Biochemist: The target is the hydrogenase maturation factor HypA, from the Terrabacteria group.

Target sequence: MHELSVASDLLELVQAELKGQEVQVESIHLKLGVLAGVVKEALEFSFEVVTQRTELAGAKLLIEDVPLGIYCLNCKAEKVLEGVQSLRCPECGQLSGDIRQGKELELVTLAVRDLERQEVYG

Starting minibinder: DEYEILLALKKFFELLKKLKKENGDIFKDFGFEDYFEIFLRYAERNGLRVSEEEVKKEFKELLKEIL

A model of the two together, with the target as the first chain:
Amino acid sequence: MHELSVASDLLELVQAELKGQEVQVESIHLKLGVLAGVVKEALEFSFEVVTQRTELAGAKLLIEDVPLGIYCLNCKAEKVLEGVQSLRCPECGQLSGDIRQGKELELVTLAVRDLERQEVYG
Amino acid sequence: DEYEILLALKKFFELLKKLKKENGDIFKDFGFEDYFEIFLRYAERNGLRVSEEEVKKEFKELLKEIL
């Protein structure tokens, strides 16, 4: 499953970002473009499985969907499209191959909490 | 709702079977608790309130069928 490989890569990326910091990951904010070739539900499930026996178990994967966007040369502006079936500007109809968004698969941010400090009482 | 919980169980095990068929090695060290914890989080993501005691027996029986 493609989503399993993506989930495994995400796990490794988050682990590398934190590099032995004493924190608990509460959530992971990911941008997912409509053209990324990744099914959201399958990615969520795969992430739960690959993280289950790691320090990330229980972390919430928060996925922000990013729609397809093109640059319309005729309108000289970016246009967000409602689907993926056409690359035509919704205002003027001009075909555009200049995709400006919709391919994202990006870790945006992590929400973490510090682990409790041990206090020594003498 | 019992009906929604049964649908969630069915869908969960469909996803699980598909993943095990494609890459079973990721489950090689999983015990019952690992599968059950994943299900509880799956149910929570889908807005279901699940009593662990009420669903645990059914989950265990369904899990046996795929292991």
């Amino acid at each position: 499953m493609h989503e399993l490989s993506v989930a495994s890569d995400l796990l490794e990326l988050v682990q590398a970002e934190l590099k032995g910091q004493e924190v608990q990951v509460e959530s992971i904010h990911l941008k997912l473009g409509v053209l990324a070739g990744v099914v959201k539900e399958a990615l969520e499930f795969s992430f739960e499985v690959v993280t289950q026996r790691t320090e990330l178990a229980g972390a919430k994967l928060l996925i922000e969907d990013v729609p397809l966007g093109i640059y319309c040369l005729n309108c000289k502006a970016e246009k967000v499209l409602e689907g993926v079936q056409s690359l035509r500007c919704p205002e003027c109809g001009q075909l555009s191959g200049d995709i400006r968004q919709g391919k994202e698969l990006e870790l945006v941010t992590l929400a973490v909490r510090d682990l409790e400090r041990q206090e020594v009482y003498g | 709702d019992e009906y929604e919980i049964l649908l969630a169980l069915k869908k969960f095990f469909e996803l699980l079977k598909k993943l095990k068929k494609e890459n079973g090695d990721i489950f090689k060290d999983f015990g019952f608790e690992d599968y059950f914890e994943i299900f509880l989080r799956y149910a929570e993501r889908n807005g279901l309130r699940v009593s662990e005691e009420e669903v645990k027996k059914e989950f265990k029986e369904l899990l046996k069928e795929i292991l």

All structures and changes in binding here are predicted, not measured.

Are glutamine in place of the binder's Asp34 and tyrosine in place of Glu37 expected to increase affinity?

Structural biologist: No; a large decrease is expected. In the binder's second helix, both original residues hydrogen-bond to target Gln52, and Asp34 forms a salt bridge with target Arg53. The replacements only graze the target. Losing these polar links probably outweighs the new bonds from binder Arg41 to the target backbone.

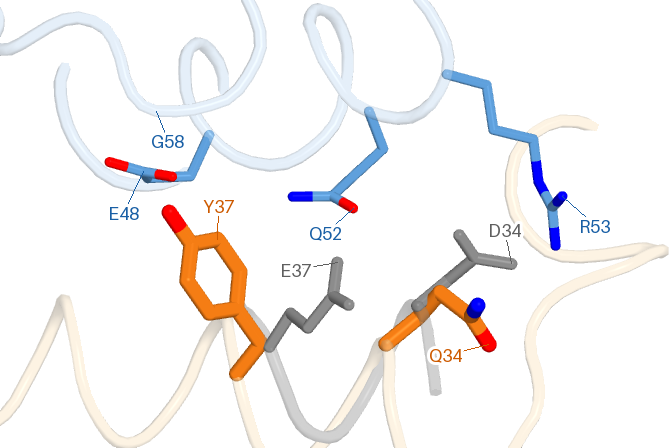
Glutamine in place of Asp34 and tyrosine in place of Glu37 near target Gln52 and Arg53, with old side chains gray, new ones orange and target residues blue. In every panel, a dashed line is a polar contact in that particular model; the text follows the consensus of the predictions, so the two can differ.

Biochemist: Should a mutant with glutamine in place of Phe12, and aspartate in place of both Glu22 and Glu37, keep, gain or lose binding?

Structural biologist: It is predicted to lose a great deal. In the first helix, Gln12 still meets target Phe45, but offers a polar amide instead of an aromatic ring. The shorter Asp22 loses the hydrogen bond to the backbone of target Met1. Asp37 keeps its bond to target Gln52, so I suspect the other two.

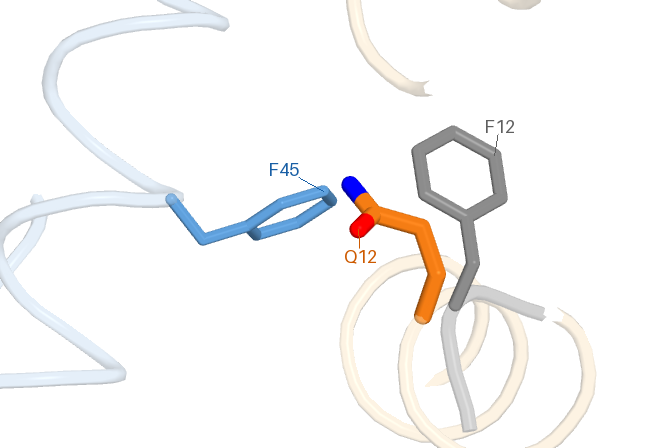
Glutamine in place of Phe12 beside target Phe45.

Biochemist: Do methionine in place of Leu16 and glutamate in place of Asp34 do anything to binding?

Structural biologist: Yes, they sharply weaken predicted binding, and no reliable complex emerges. Leu16 normally rests against target Phe45, while Asp34 holds target Gln52 and Arg53. Both substitutions preserve the general chemistry, so shape or reach may matter.

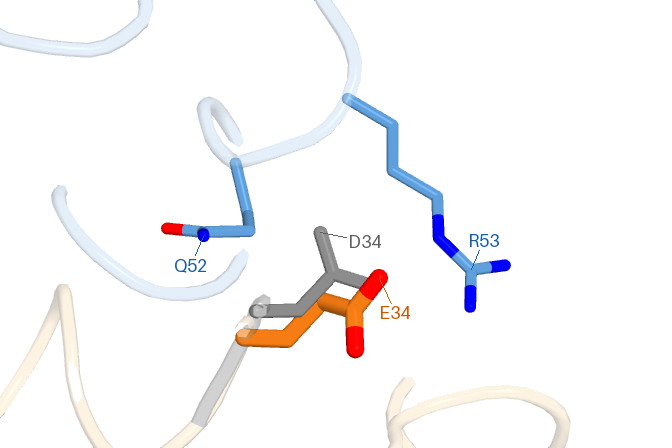
Glutamate in place of Asp34 near target Gln52 and Arg53.

Biochemist: Would methionine in place of Lys18, tyrosine in place of Leu19 and proline in place of Asp34 raise affinity?

Structural biologist: No; a steep fall is expected, with the binder's placement uncertain. Lys18 touches only target Met1, but Leu19 nestles among target Met1, Leu4, Phe45 and Val49, where tyrosine may be too bulky. Proline also removes the charge that pairs with target Arg53.

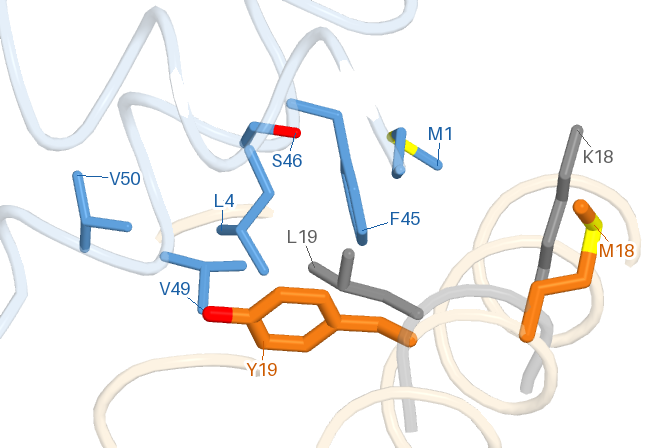
Tyrosine in place of Leu19 and methionine in place of Lys18, overlaid on the earlier pose near target Met1, Leu4, Phe45 and Val49.

Biochemist: Is binding kept, gained or lost with proline in place of Ile38 and glutamine in place of Arg45?

Structural biologist: Much is likely to be lost, and the model settles on no convincing arrangement. Ile38 lies against target Val49 and Gln52, and Arg45 pairs with target Glu48. Proline could distort the second helix, while neutral glutamine cannot form a salt bridge.

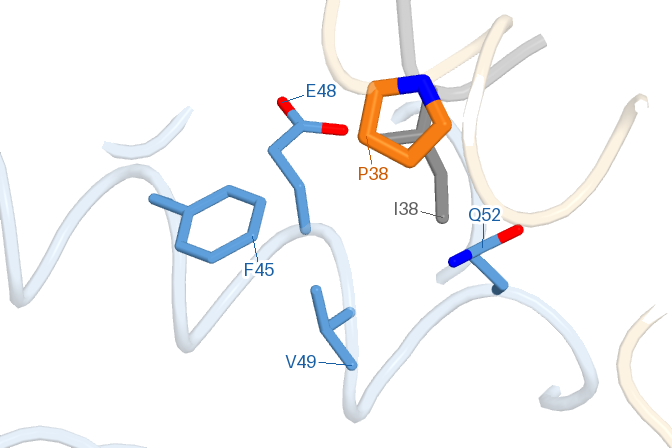
Proline in place of Ile38 near target Phe45, Glu48, Val49 and Gln52.

Biochemist: Do arginine in place of Lys11 and tyrosine in place of Glu22 affect binding?

Structural biologist: Yes, they strengthen it in the prediction, and this mutant becomes the running best. Arg11 preserves the salt bridge to target Glu41. Tyr22 keeps the packing and backbone hydrogen bond with target Met1, and also reaches target Leu4. Its ring plausibly covers that hydrophobic patch better, though neither substitution is tested alone.

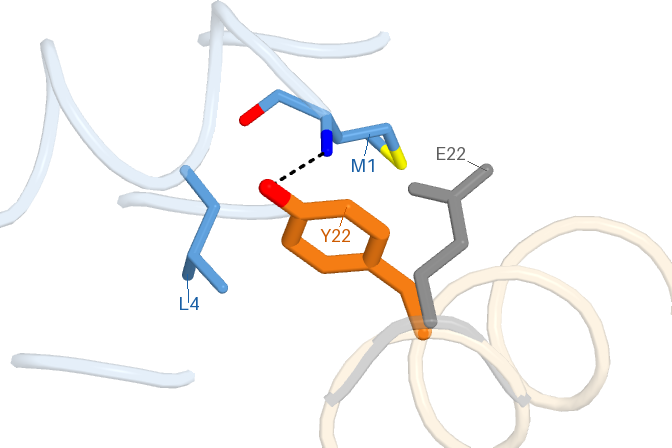
Tyrosine in place of Glu22 beside target Met1 and Leu4.

Biochemist: Building on that, are arginine in place of Leu16, asparagine in place of Lys18 and tryptophan in place of Phe27 expected to increase affinity?

Structural biologist: No; a large decrease is expected, without a trustworthy bound structure. Arginine brings charge to where Leu16 meets target Phe45, and tryptophan may crowd the binder loop where Phe27 meets target Val49. Lys18's contact with target Met1 is also at stake.

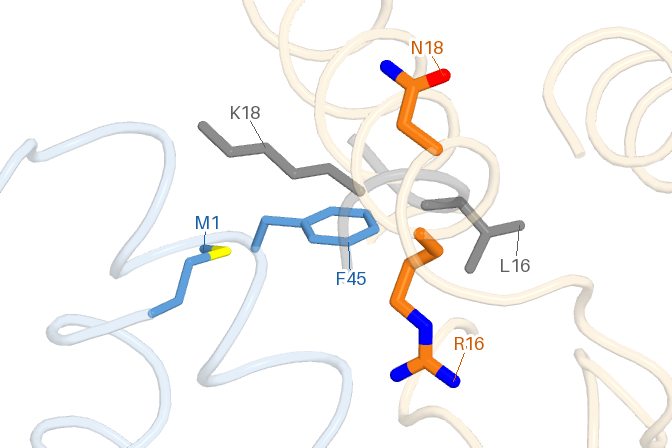
Asparagine in place of Lys18 and arginine in place of Leu16, overlaid on the earlier pose near target Met1 and Phe45.

Biochemist: Should the running best keep, gain or lose binding with glutamate in place of Asp34 and lysine in place of Asn46?

Structural biologist: It is likely to lose heavily. Lys46 adds a salt bridge to target Glu41, and Glu34 retains the one to target Arg53. However, target Gln52 loses its hydrogen bonds from binder positions 34 and 41, and the loop's packing against Arg53 slips. The longer acid may disturb this network.

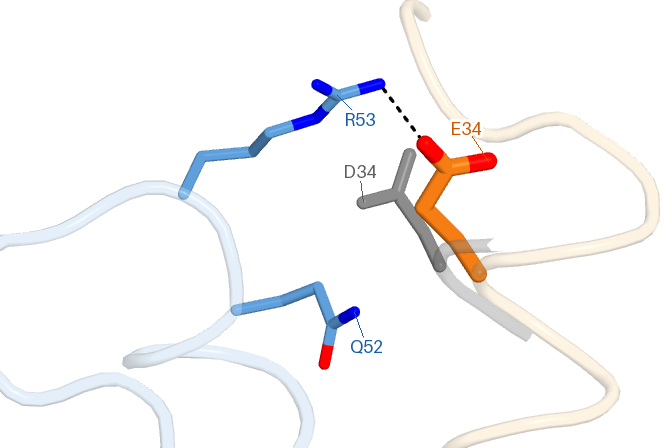
Glutamate in place of Asp34 beside target Gln52 and Arg53.

Biochemist: Do phenylalanine in place of Leu19 and lysine in place of Phe30 change binding?

Structural biologist: Yes, predicted binding is much weaker, and the docking becomes uncertain. Phenylalanine enlarges a residue fitted among target Leu4, Phe45 and Val49. In the loop, Phe30 covers target Val49, Gln52 and Arg53; lysine removes that ring and could repel the arginine.

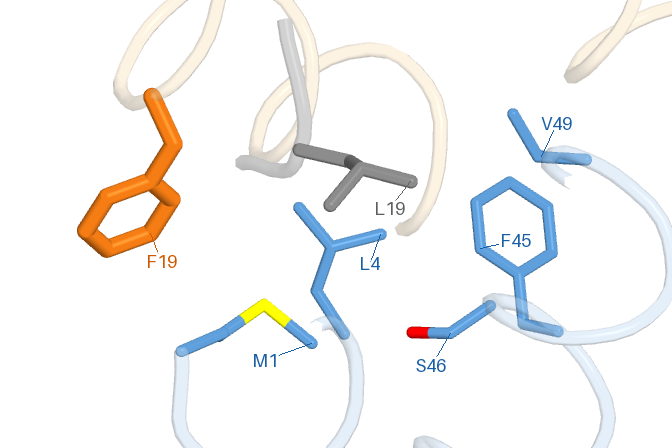
Phenylalanine in place of Leu19, overlaid on the earlier pose near target Leu4, Phe45 and Val49.

Biochemist: Would tryptophan in place of Lys18, lysine in place of Asn23 and tyrosine in place of Phe30 increase affinity?

Structural biologist: No; a large drop is expected. Trp18 touches target Ala42 as well as Met1, and Lys23 stays against target Leu4. Tyr30 trades packing on target Val49 for hydrogen bonds to its backbone and to target Gln52, while Asp34's side chain lets go of Gln52. The new bonds may simply displace better interactions.

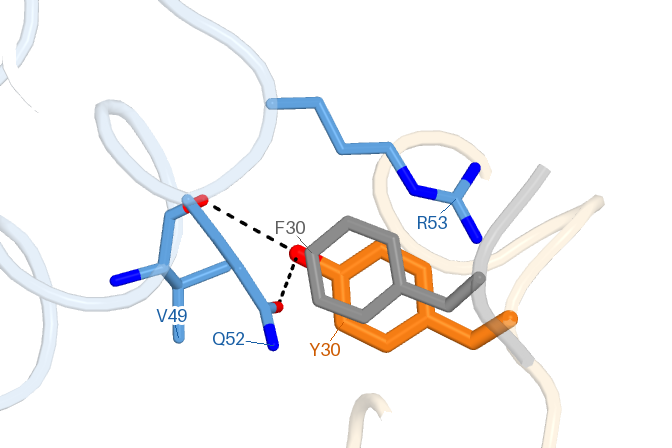
Tyrosine in place of Phe30 beside target Val49, Gln52 and Arg53.

Biochemist: Is binding kept, gained or lost with methionine in place of Asp34 and leucine in place of Arg45?

Structural biologist: A severe loss is predicted, with no dependable binding mode. In the running best, Arg45 pairs with target Glu44 and Glu48, and Asp34 with target Arg53. Hydrophobic replacements presumably leave those charges without these partners.

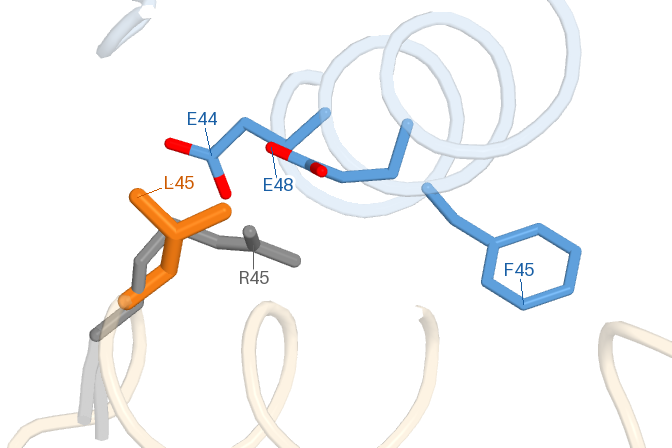
Leucine in place of Arg45 near target Glu44, Phe45 and Glu48.

Biochemist: Do isoleucine in place of Leu15, serine in place of Phe27 and glutamate in place of Arg45 do anything to binding?

Structural biologist: Yes, they greatly weaken it in the model, which cannot place the binder reliably. Glutamate would face the two target acids that Arg45 attracts, and serine offers target Val49 little hydrophobic surface. Isoleucine also reshapes Leu15's contact with target Glu41 and Phe45.

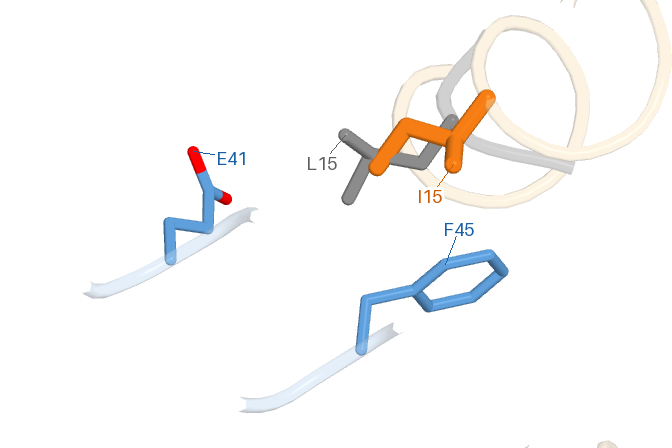
Isoleucine in place of Leu15, overlaid on the earlier pose near target Glu41 and Phe45.

Biochemist: Are aspartate in place of Leu15, tryptophan in place of Leu19 and tyrosine in place of Asn23 expected to improve affinity?

Structural biologist: No; a large decline is expected, and the bound geometry is unresolved. Aspartate puts negative charge beside target Glu41 and Phe45. Leu19 and Asn23 both touch target Leu4, where two big rings may not fit.

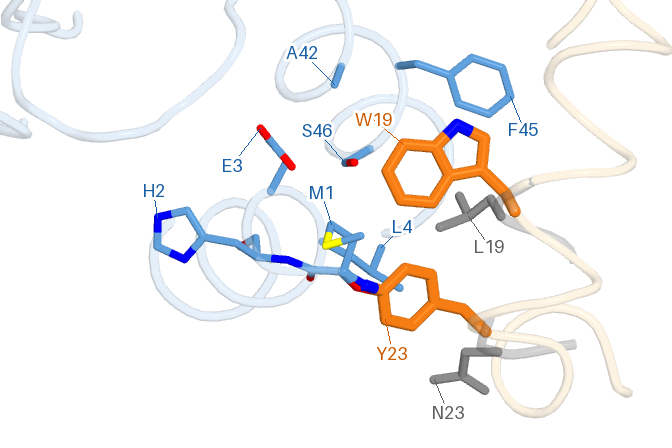
Tryptophan in place of Leu19 and tyrosine in place of Asn23 near target Met1, Leu4 and Phe45.

Biochemist: Should glutamine in place of the binder's Arg41 and proline in place of its Glu44 keep, gain or lose binding?

Structural biologist: They are likely to lose much of it, and no credible complex forms. Arg41 pairs with target Glu48, hydrogen-bonds to target Gln52 and touches target Gly58; glutamine lacks its charge and reach. Binder Glu44 only brushes target Lys60, but proline there could break the helix.

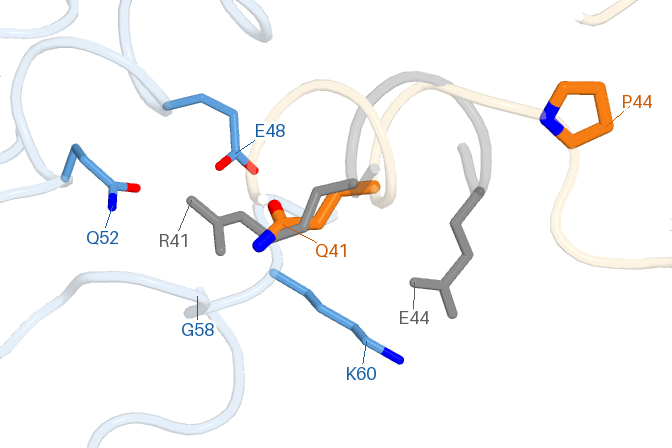
Glutamine in place of Arg41 and proline in place of Glu44, overlaid on the earlier pose near target Glu48, Gln52, Gly58 and Lys60.

Biochemist: Do phenylalanine in place of Leu19, valine in place of Ile26 and tyrosine in place of Arg45 alter binding?

Structural biologist: Yes, predicted binding is far weaker. Phe19 adds a contact with target Ser46, but Val26 and Phe27 lose target Val49, and Tyr22 loses its bond to target Met1. Tyr45 abandons both salt bridges for target Gly58 and Lys60. Poorer packing and lost charge pairing may both contribute.

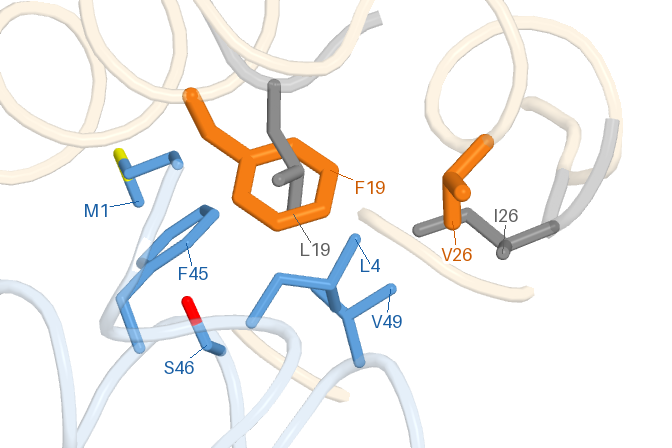
Phenylalanine in place of Leu19 and valine in place of Ile26 near target Leu4, Phe45, Ser46 and Val49.

Biochemist: Would valine in place of Leu15, glutamine in place of Lys18 and phenylalanine in place of Tyr42 raise affinity?

Structural biologist: No; a large decrease is expected. Val15 keeps target Phe45 but loses target Glu41, as does Phe42, which lacks tyrosine's hydrogen-bonding hydroxyl. Gln18 leaves target Met1. Binder Leu16 and Leu19 also shed contacts, suggesting that the first helix sits less snugly.

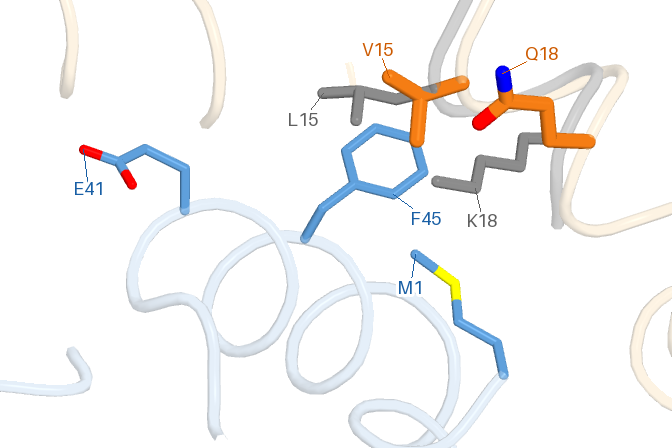
Valine in place of Leu15 and glutamine in place of Lys18 near target Met1, Glu41 and Phe45.

Biochemist: Is binding kept, gained or lost with glutamate in place of Lys18, leucine in place of Ile26 and lysine in place of Glu58?

Structural biologist: A gain is predicted, making this the running best. Leu26 preserves the packing against target Leu4 and Val49. Glu18 gives up target Met1, binder Asn23 leaves Leu4, and position 58, in the third helix, has no steady target contact before or after. The contacts do not explain the gain, but Lys18 appears dispensable.

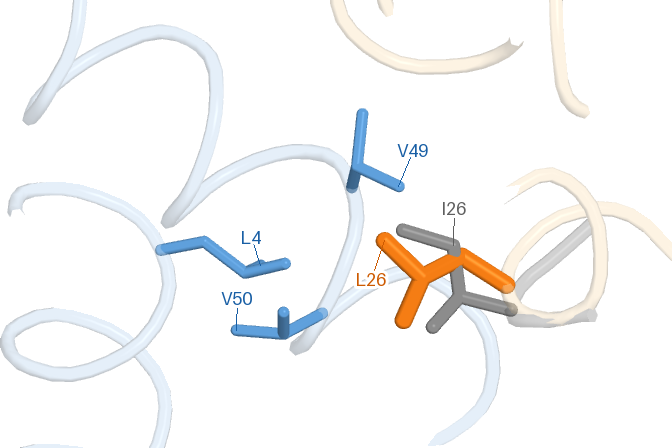
Leucine in place of Ile26 beside target Leu4, Val49 and Val50.

Biochemist: Which design comes out best overall?

Structural biologist: That one, which carries Arg11, Glu18, Tyr22, Leu26 and Lys58. It is predicted to bind better than the start, with a confidently modelled interface.

Final sequence: DEYEILLALKRFFELLKELKKYNGDLFKDFGFEDYFEIFLRYAERNGLRVSEEEVKKKFKELLKEIL

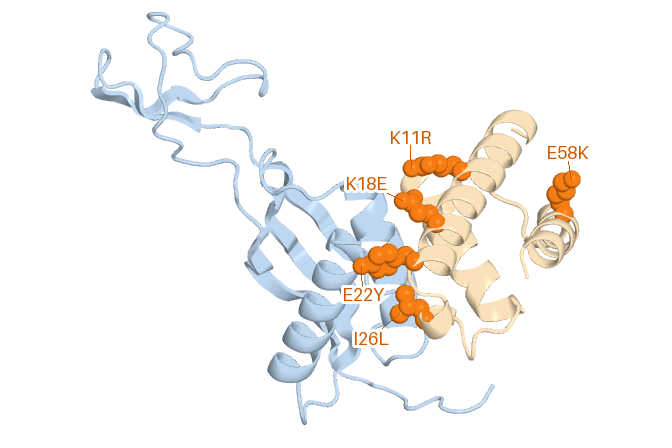
The whole final complex, with the target pale blue, the binder pale orange and side chains that differ from the start as orange spheres.

Biochemist: What does this target want from a binder?

Structural biologist: The predictions favor hydrophobic cover over target Leu4, Phe45 and Val49, supplied by binder Phe12, Leu15, Leu16, Leu19, Leu26, Phe27, Phe30 and Ile38. Tyr22 extends that cover while hydrogen-bonding to the backbone of target Met1.

Around this patch, they favor matched polar partners: binder Arg11 and Tyr42 for target Glu41, binder Arg41 and Arg45 for target Glu48, with Arg45 also reaching target Glu44, and binder Glu44 for target Lys60. Binder Asp34 and Glu37 hold target Gln52, and Asp34 also pairs with target Arg53.

They disfavor aromatic rings at binder position 19, charged or undersized side chains on the hydrophobic face, proline in the second helix, and replacing Asp34, even with glutamate, or Arg45. Every mutant combines substitutions, so these preferences for individual positions remain inferences.